Reshaping an antibody against a DUF424 family protein

The surface this antibody covers is made of strands, the loops beside them and a little helix, with charged side chains scattered among hydrophobic ones. It belongs to a DUF424 family protein from the DPANN group, and the sequence used may be just one domain of it.

Target: MVAVADKELIGKKFKFRNTDFFVNPRFYKGRSASEKEIIVLLKSAVSMNLVGAKSVACGKSSGAISDENILMISKKVPHAQAIVMQI

Starting antibody Fv: VH: EVKLEESGGGLVQPGGSMKLSCAASGFPFRLYPIDWVRQSPEKGLEWVAEIESAALKYAIHYAESVKGRFTVSRDDSKSSVYLQMNSLRAEDTGIYYCSGGYGEYWGQGTLVTVSA VL: QVVLTQSPGIMSASPGEKVTITCSASSSVNSIYWFQQKPGTSPKLWIYSTDELDSGVPARFRGSGSGTSYSLTISRMEAEDAATYYCQQTSYYPYTFGGGTKLEIK

Co-folded model of the target and the binder:
């Protein structure tokens, strides 16, 4: 599992319909990385969980994320999840 | 700039049919659910239907008052959503809006009048 | 379904007065949206997620509440604030709106 969040979103909570979405620092926090580093990491990932416009854009650039993987959890914040199939 | 534009309203007799269209531009239409909302003096604002994005498998939900009579659909390639209205009743009269971006964007509305 | 009851239905306020509009839910909801509508125009998103002002909304507006009790407050009424305000819940289908509060300037 590779978890990536836009830095400014870490620790924020979004009310989404009848639930809350928490950008949990324990789940998403790690070292800072460039977009290029993140794309390389995502190309070899078995699964991913991405929050924010920059992080989701990296997922799209890696080839693992398309529009059907993207759920808007607020007016402007996307969340994407994928499991890479081995076929 | 962002634009939502409803069309297809007009005068129709009870029991008749009508199809509304909503064309969108200027925002990532395919990532959001799209809702139909109507407004009348008697009922105020009333949610009618929602069609989800591809992420939620285009799931559809209807208000109880329109189930079985109305059908919503979307065409992401045309950035458009449609509302097919059948077996129309006087209480369906109102201004019909399409809404996107979780309420951020609304069209100007199209008037539907159901009258004998 | 969740019924939203707005109070008052109509009110007037002088410039500079504090205004409070309430939205009461028949059962608990996660958050409330507020819309402003002026005659001849479409509803406009004003406050989302209970307390977040939409872009361009003056800082004199405030949203608050939780559970079944929510409010929209204007710290100092201005003439341009005269409009009808609607609350909405999207926690449970069917989505529902309040009946509206018509706010007039004295």
């Amino acid at each position: 599992m590779v978890a990536v969040a836009d830095k400014e979103l870490i620790g924020k909570k979004f009310k989404f319909r009848n639930t809350d979405f928490f950008v949990n620092p324990r789940f998403y926090k790690g070292r800072s990385a460039s977009e290029k580093e993140i794309i390389v990491l995502l190309k070899s990932a078995v699964s991913m969980n991405l929050v924010g416009a920059k992080s989701v854009a990296c997922g799209k650039s890696s080839g693992a994320i398309s529009d059907e993987n993207i759920l808007m959890i607020s007016k402007k914040v996307p969340h994407a999840q994928a499991i890479v199939m081995q076929i | 700039e962002v634009k939502l534009e409803e069309s297809g309203g007009g005068l129709v007799q009870p029991g008749g049919s009508m199809k509304l269209s909503c064309a969108a531009s200027g925002f990532p239409f395919r990532l959001y659910p799209i809702d139909w909302v109507r407004q009348s003096p008697e009922k105020g604002l009333e949610w009618v239907a929602e069609i989800e994005s591809a992420a939620l498998k285009y799931a559809i939900h209807y208000a109880e008052s329109v189930k079985g009579r109305f059908t919503v659909s979307r065409d992401d390639s045309k950035s458009s959503v449609y509302l097919q209205m059948n077996s129309l009743r006087a209480e369906d009269t109102g201004i019909y809006y399409c809404s996107g971006g979780y309420g951020e964007y609304w069209g100007q509305g199209t008037l539907v009048t159901v009258s004998a | 379904q969740v019924v939203l009851t707005q109070s008052p239905g109509i009110m007037s306020a002088s410039p500079g007065e504090k205004v409070t509009i309430t939205c009461s839910a028949s059962s608990s909801v996660n958050s409330i949206y507020w819309f402003q509508q002026k005659p001849g125009t479409s509803p406009k998103l004003w406050i989302y997620s209970t307390d977040e002002l939409d872009s361009g909304v003056p800082a004199r507006f405030r949203g608050s509440g939780s559970g079944t009790s929510y409010s929209l407050t204007i710290s100092r009424m201005e003439a341009e604030d005269a409009a009808t305000y609607y609350c909405q819940q999207t926690s449970y289908y069917p989505y529902t709106f309040g009946g509206g509060t018509k706010l007039e300037i004295k």

Every structure and change in binding here comes from a computer model, not from an experiment. Numbering runs sequentially along each chain. Antibody residues are marked heavy-chain or light-chain, and all others are the target's. Each variant is built on, and compared with, the baseline: the best design so far.

Heavy-chain Tyr32, in CDR-H1, rests against the target's Met72 and Lys75 and hydrogen-bonds to the Lys75 backbone. What does phenylalanine do in its place?

Prediction: The variant ranks better and becomes the baseline. The hydrogen bond goes, but the ring keeps both neighbours, and heavy-chain Glu104 now lies against Lys75. The ring apparently matters more than its hydroxyl.

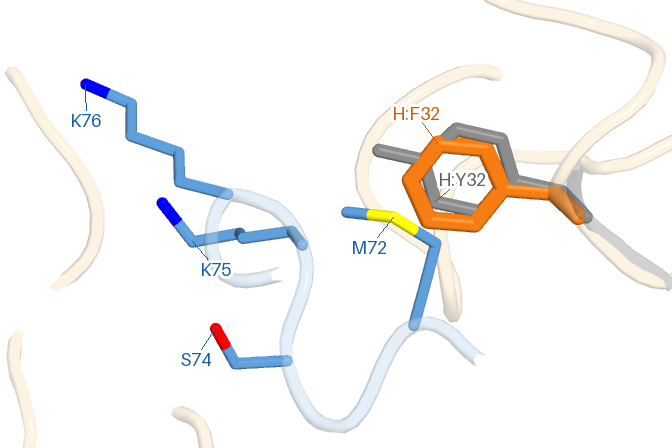
Phenylalanine in place of heavy-chain Tyr32 near Met72, Ser74, Lys75 and Lys76, with the old side chain gray, the new one orange and target residues blue. The close-ups each come from a single predicted structure, whose polar contacts are dashed; only those that persist from model to model count as bonds in the text.

Heavy-chain Ala54, in CDR-H2, touches the target's Glu68, while light-chain Thr90, in CDR-L3, grazes Arg17. What about lysine in place of Ala54 and asparagine in place of Thr90?

Prediction: The pair is advantageous, and both are carried forward. Each new residue keeps its predecessor's contact. A positive charge near Glu68 may help, though no salt bridge appears and neither substitution is tested alone.

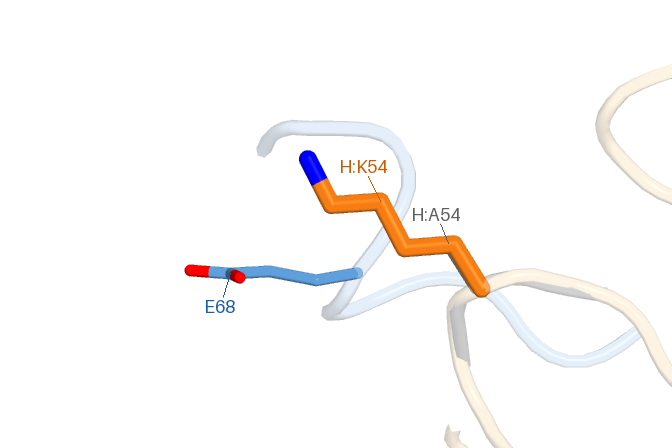
Lysine in place of heavy-chain Ala54, beside target Glu68.

Heavy-chain Arg30 forms a salt bridge with the target's Asp67, and light-chain Tyr95 hydrogen-bonds to Arg17. How does the design fare with histidine in place of Arg30 and aspartate in place of Tyr95?

Prediction: It ranks far worse, so the baseline stays. The histidine touches and hydrogen-bonds to Asp67, the aspartate forms a salt bridge with Arg17, and heavy-chain Lys54 forms one with Glu68. These attractive contacts do not explain the drop, though losing arginine's charge at Asp67 may contribute.

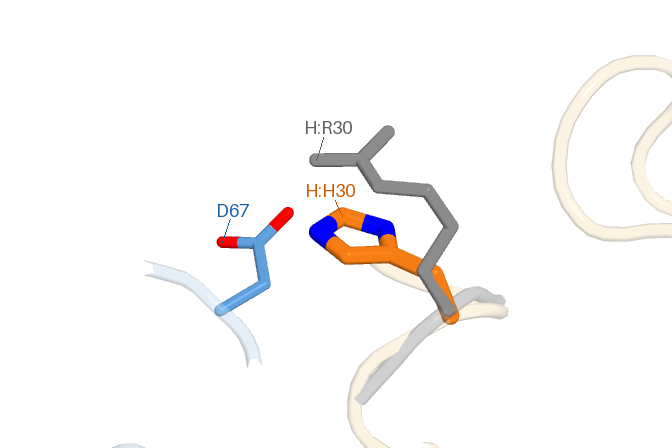
Histidine in place of heavy-chain Arg30, beside target Asp67.

Heavy-chain Pro28 has no lasting contact with the target, whereas heavy-chain Glu50 forms a salt bridge with Arg17. What follows from glutamate in place of Pro28 and aspartate in place of Glu50?

Prediction: This variant ranks better and is the new baseline. Neither new residue holds a steady contact, and light-chain Tyr95 loses its hydrogen bond to Arg17. Heavy-chain Arg30 now leans on Asp67 but also nears the like-charged Lys60. The contacts offer no clear reason for the gain.

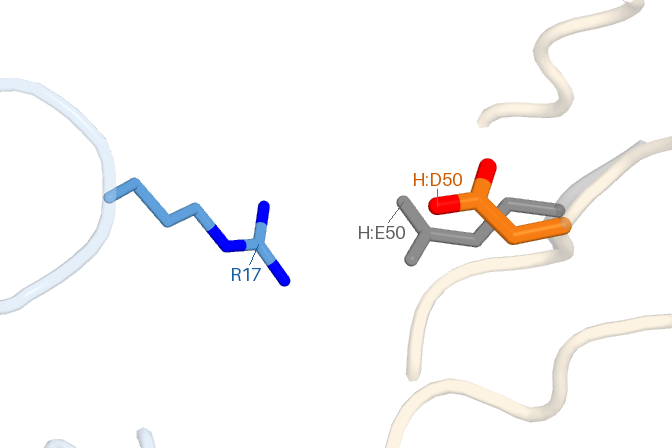
Aspartate in place of heavy-chain Glu50, with target Arg17.

Heavy-chain Phe32 sits against the target's Met72 and Lys75, and heavy-chain Leu56 against Leu71. What if we put serine in place of Phe32 and phenylalanine in place of Leu56?

Prediction: The combination is very damaging and is dropped. The model cannot place the antibody reliably, so there are no new contacts to read. Either the lost ring or the extra bulk by Leu71 could be responsible.

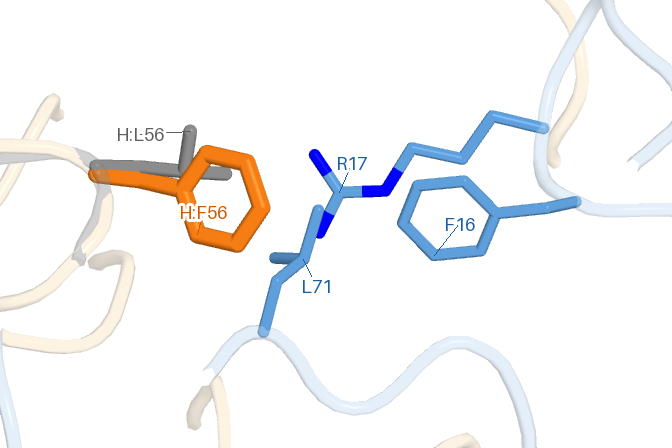
Phenylalanine in place of heavy-chain Leu56, overlaid on the baseline's pose, with target Phe16, Arg17 and Leu71.

Heavy-chain Arg30 pairs with the target's Asp67 close to Lys60, and light-chain Ser49, in CDR-L2, brushes Lys15. What happens with histidine in place of Arg30 and tryptophan in place of Ser49?

Prediction: The variant ranks far worse, with no dependable binding position. Both variants carrying this histidine fare badly, which suggests that Asp67 prefers arginine, but each includes a second substitution, here a very bulky one.

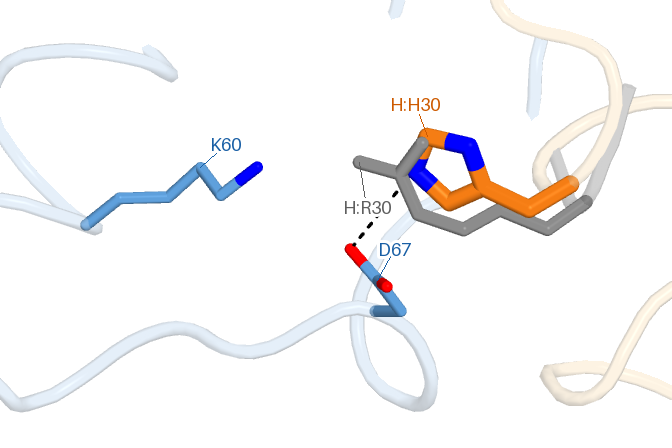
Histidine in place of heavy-chain Arg30, with target Lys60 and Asp67.

Heavy-chain Tyr102, in CDR-H3, nestles against the target's Phe16, Met72 and Ser74 and hydrogen-bonds to the Met72 backbone. Light-chain Asn90 only skims Arg17. What comes of lysine in place of Tyr102 and threonine back in place of Asn90?

Prediction: Together they are strongly deleterious, and the baseline holds. The lysine gives up the tyrosine's contacts and lies against Arg17, positive beside positive, while heavy-chain Glu104 trades its Lys75 salt bridge for a backbone hydrogen bond. The threonine still skims Arg17, making the lysine the likelier cause.

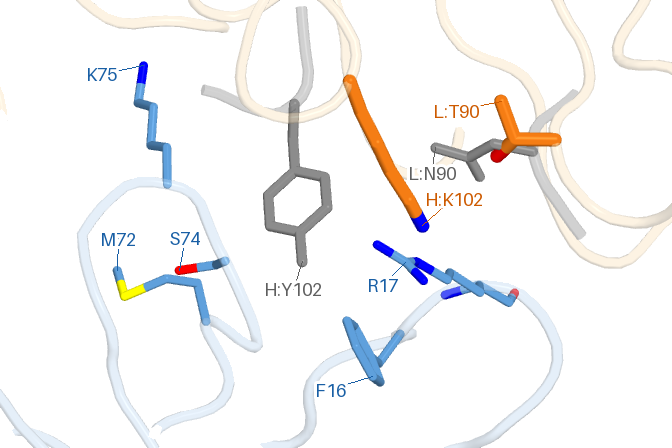
Lysine in place of heavy-chain Tyr102 and threonine in place of light-chain Asn90, with target Phe16, Arg17, Met72, Ser74 and Lys75.

Heavy-chain Phe32 contacts the target's Met72 and Lys75, and heavy-chain Gly101 just reaches Lys75. How about leucine in place of Phe32 and arginine in place of Gly101?

Prediction: This ranks far below the baseline. The leucine finds no steady partner, and the arginine brings its charge close to Arg17. Heavy-chain Tyr102 shifts from Phe16 toward Ile73 and Lys75, and the salt bridge from heavy-chain Glu104 breaks. Lost packing and repulsion may both play a part.

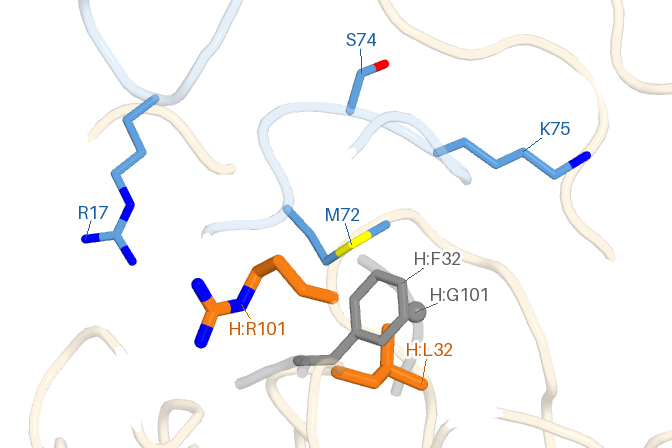
Leucine in place of heavy-chain Phe32 and arginine in place of heavy-chain Gly101, with target Arg17, Met72, Ser74 and Lys75.

In CDR-L3, light-chain Ser91 hydrogen-bonds to the backbone of the target's Arg17 and touches Asn18, while light-chain Tyr93 grazes Arg17. What is the effect of glycine in place of Ser91 and aspartate in place of Tyr93?

Prediction: The pair is very harmful and is set aside. The glycine makes only faint contact, the aspartate makes none that lasts, and light-chain Asn30 loses its hydrogen bond to Asp20. Light-chain Tyr95 picks up Arg17, but the overall hold on this loop probably loosens.

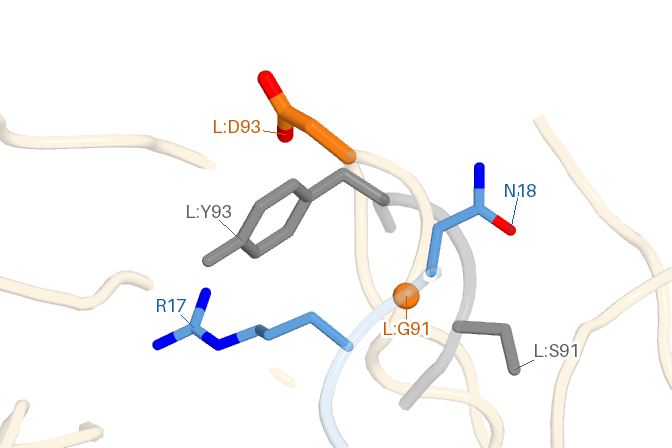
Glycine in place of light-chain Ser91 and aspartate in place of light-chain Tyr93, with target Arg17 and Asn18.

Light-chain Asn30, in CDR-L1, hydrogen-bonds to the target's Asp20 and the backbone of Arg17 and Thr19, and lies against Asn18. What does glycine do in its place?

Prediction: The variant ranks much worse. Glycine only brushes Lys15 and Asn18, light-chain Ser31 leaves Lys15, and light-chain Ser91 loses its backbone hydrogen bond. The asparagine's amide, which can both donate and accept hydrogen bonds, seems to anchor a wider network.

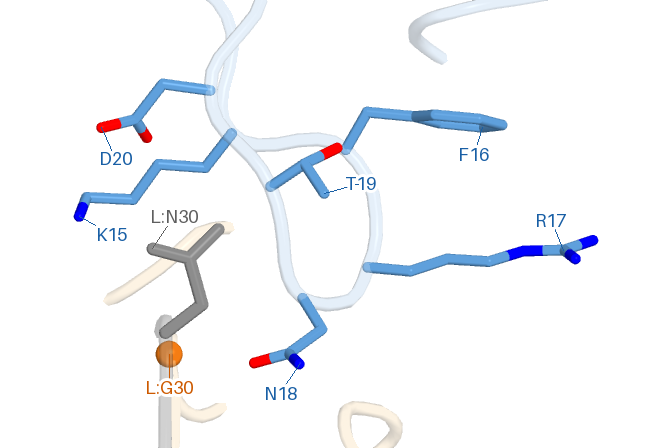
Glycine in place of light-chain Asn30, with the target stretch from Lys15 to Asp20.

Heavy-chain Leu31, in CDR-H1, fits against the target's Asp67, Ile70 and Met72. What happens with asparagine in place of Leu31?

Prediction: This substitution is severely damaging, and the model no longer settles on a complex. Asparagine is close to leucine in size, but its polar amide is presumably a poor partner for Ile70 and Met72.

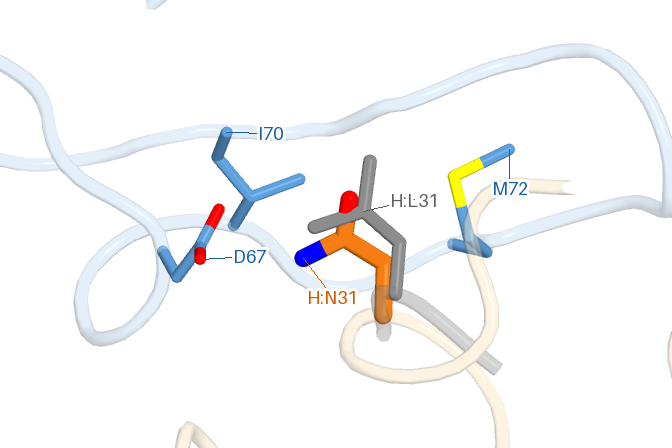
Asparagine in place of heavy-chain Leu31, with target Asp67, Ile70 and Met72.

Heavy-chain Gly101 has only a glancing contact with the target's Lys75. What about tyrosine in its place?

Prediction: It ranks far worse. The tyrosine lies along Lys75 and hydrogen-bonds to its backbone, but heavy-chain Tyr102 loses Phe16 and light-chain Leu45 loses Lys75. Phe16 was also lost in the variant with arginine here, so a large side chain may disturb the neighbouring tyrosine.

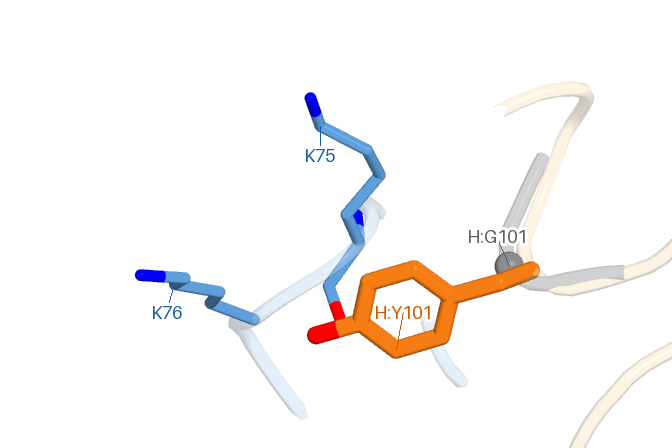
Tyrosine in place of heavy-chain Gly101, with target Lys75 and Lys76.

Heavy-chain Tyr102 spans the target's Phe16, Met72 and Ser74. How does leucine do in its place?

Prediction: The substitution is deleterious, though less so than the pair with lysine here. Leucine keeps Phe16 and Ser74 but loses Met72, backbone hydrogen bond included. New light-chain hydrogen bonds to Lys15 and Arg17 do not make up the difference. The site appears to reward tyrosine's reach and hydroxyl as well as its hydrophobicity.

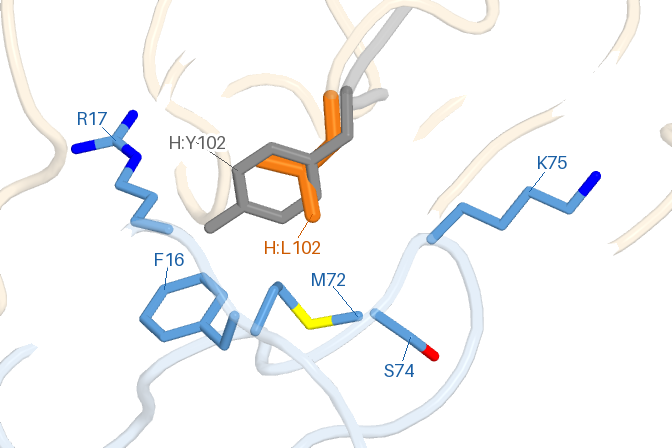
Leucine in place of heavy-chain Tyr102, with target Phe16, Arg17, Met72, Ser74 and Lys75.

Heavy-chain Leu31 has the target's Asp67 for a neighbour, along with Ile70 and Met72. What does glutamate in place of Leu31 bring?

Prediction: The variant ranks far worse, and its placement is uncertain. A carboxylate would face both hydrophobic side chains and the like charge of Asp67, a plausible double penalty.

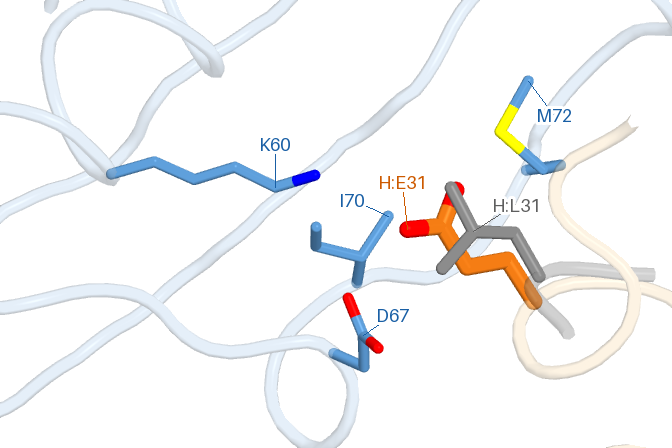
Glutamate in place of heavy-chain Leu31, with target Lys60, Asp67, Ile70 and Met72.

Heavy-chain Leu31 covers that same patch, while light-chain Ser91 holds the target's Arg17 backbone and Asn18. What if we use alanine in place of Leu31 and arginine in place of Ser91?

Prediction: The result is very harmful, again without a trustworthy complex. Alanine may be too short for the patch, and arginine may crowd or repel Arg17; the effects cannot be separated.

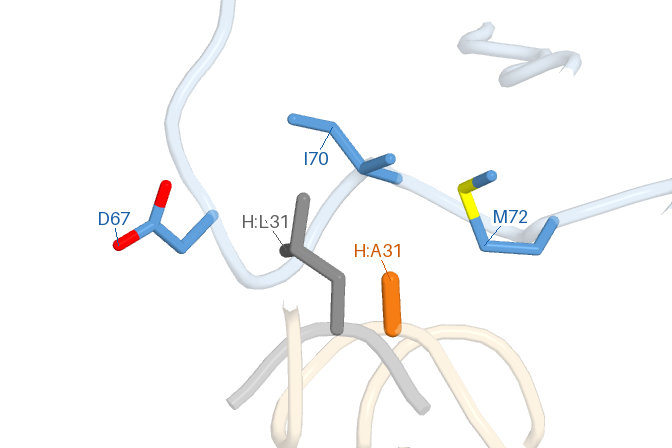
Alanine in place of heavy-chain Leu31, with target Asp67, Ile70 and Met72.

Heavy-chain Leu31 meets the target's Asp67, Ile70 and Met72, and heavy-chain Lys54 meets Glu68. How do isoleucine in place of Leu31 and leucine in place of Lys54 compare?

Prediction: They rank far worse. Both keep the same neighbours, although light-chain Ser91 slips off Asn18, so the contacts explain little. Isoleucine's different branching or the missing charge by Glu68 could matter.

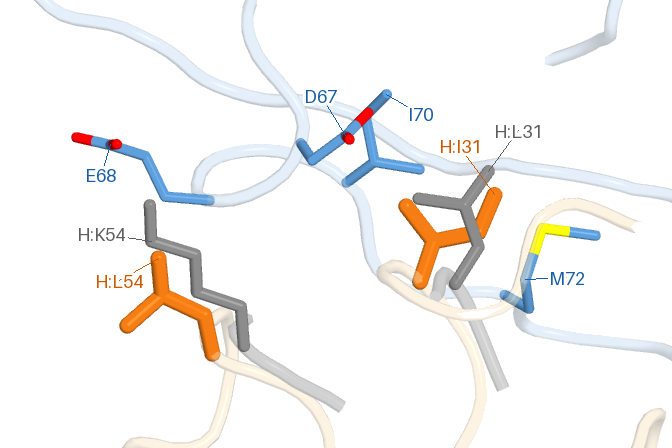
Isoleucine in place of heavy-chain Leu31 and leucine in place of heavy-chain Lys54, with target Asp67, Glu68, Ile70 and Met72.

Heavy-chain Phe32 rests on the target's Met72 and Lys75, and light-chain Tyr95 now only grazes Arg17. What happens with tyrosine back in place of Phe32 and proline in place of Tyr95?

Prediction: The pair is strongly deleterious, leaving the binding position unresolved. The starting design docked with tyrosine at heavy-chain 32, so the proline, which could distort CDR-L3, is the stronger suspect.

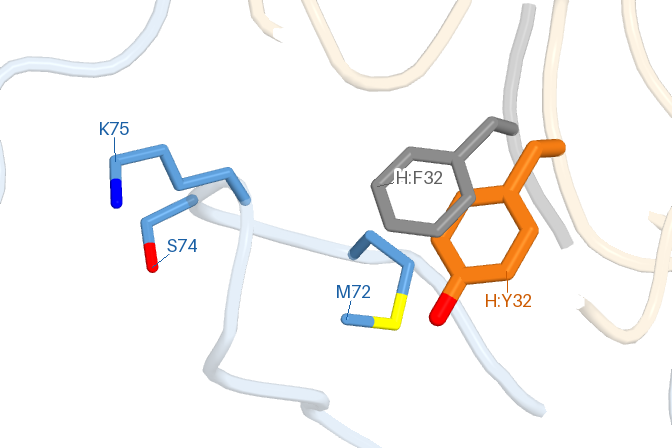
Tyrosine in place of heavy-chain Phe32, overlaid on the baseline's pose, with target Met72, Ser74 and Lys75.

The best design overall is therefore the fourth variant, with heavy-chain Glu28, Phe32, Asp50 and Lys54 and light-chain Asn90. It ranks far better than the start, and its modelled interface is confident.

Final design: VH: EVKLEESGGGLVQPGGSMKLSCAASGFEFRLFPIDWVRQSPEKGLEWVADIESKALKYAIHYAESVKGRFTVSRDDSKSSVYLQMNSLRAEDTGIYYCSGGYGEYWGQGTLVTVSA VL: QVVLTQSPGIMSASPGEKVTITCSASSSVNSIYWFQQKPGTSPKLWIYSTDELDSGVPARFRGSGSGTSYSLTISRMEAEDAATYYCQQNSYYPYTFGGGTKLEIK

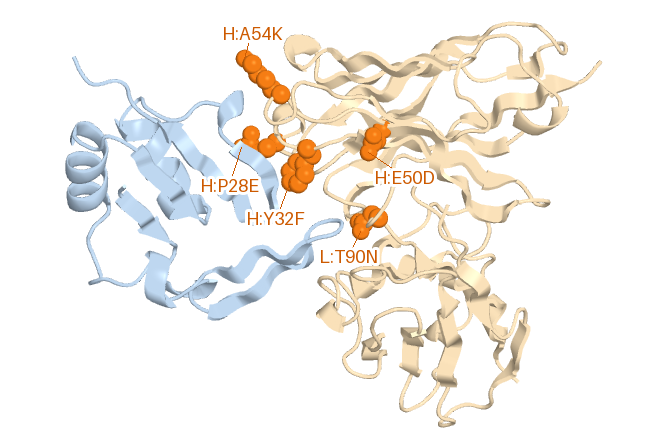
The final complex, with the target pale blue, the antibody pale orange and side chains that differ from the start as orange spheres.

What does this target want? The predictions favor hydrophobic cover around its Met72: leucine at heavy-chain 31, phenylalanine at 32 and tyrosine at 102, with glycine left at 101 and leucine at 56 beside the target's Leu71. Along the target's Arg17 to Asp20, they favor small hydrogen-bonding side chains, namely light-chain Asn30 and, less certainly, Ser91.

Complementary charges complete the modelled interface, though none is tested alone. Heavy-chain Arg30 and Lys54 face Asp67 and Glu68, heavy-chain Glu52 pairs with Arg17, and heavy-chain Glu104 and light-chain Asp54 pair with Lys75. The predictions argue against polar residues at heavy-chain 31, bulk at heavy-chain 101, positive charges near the target's Arg17, and stripping away the side chains that hydrogen-bond to its loop.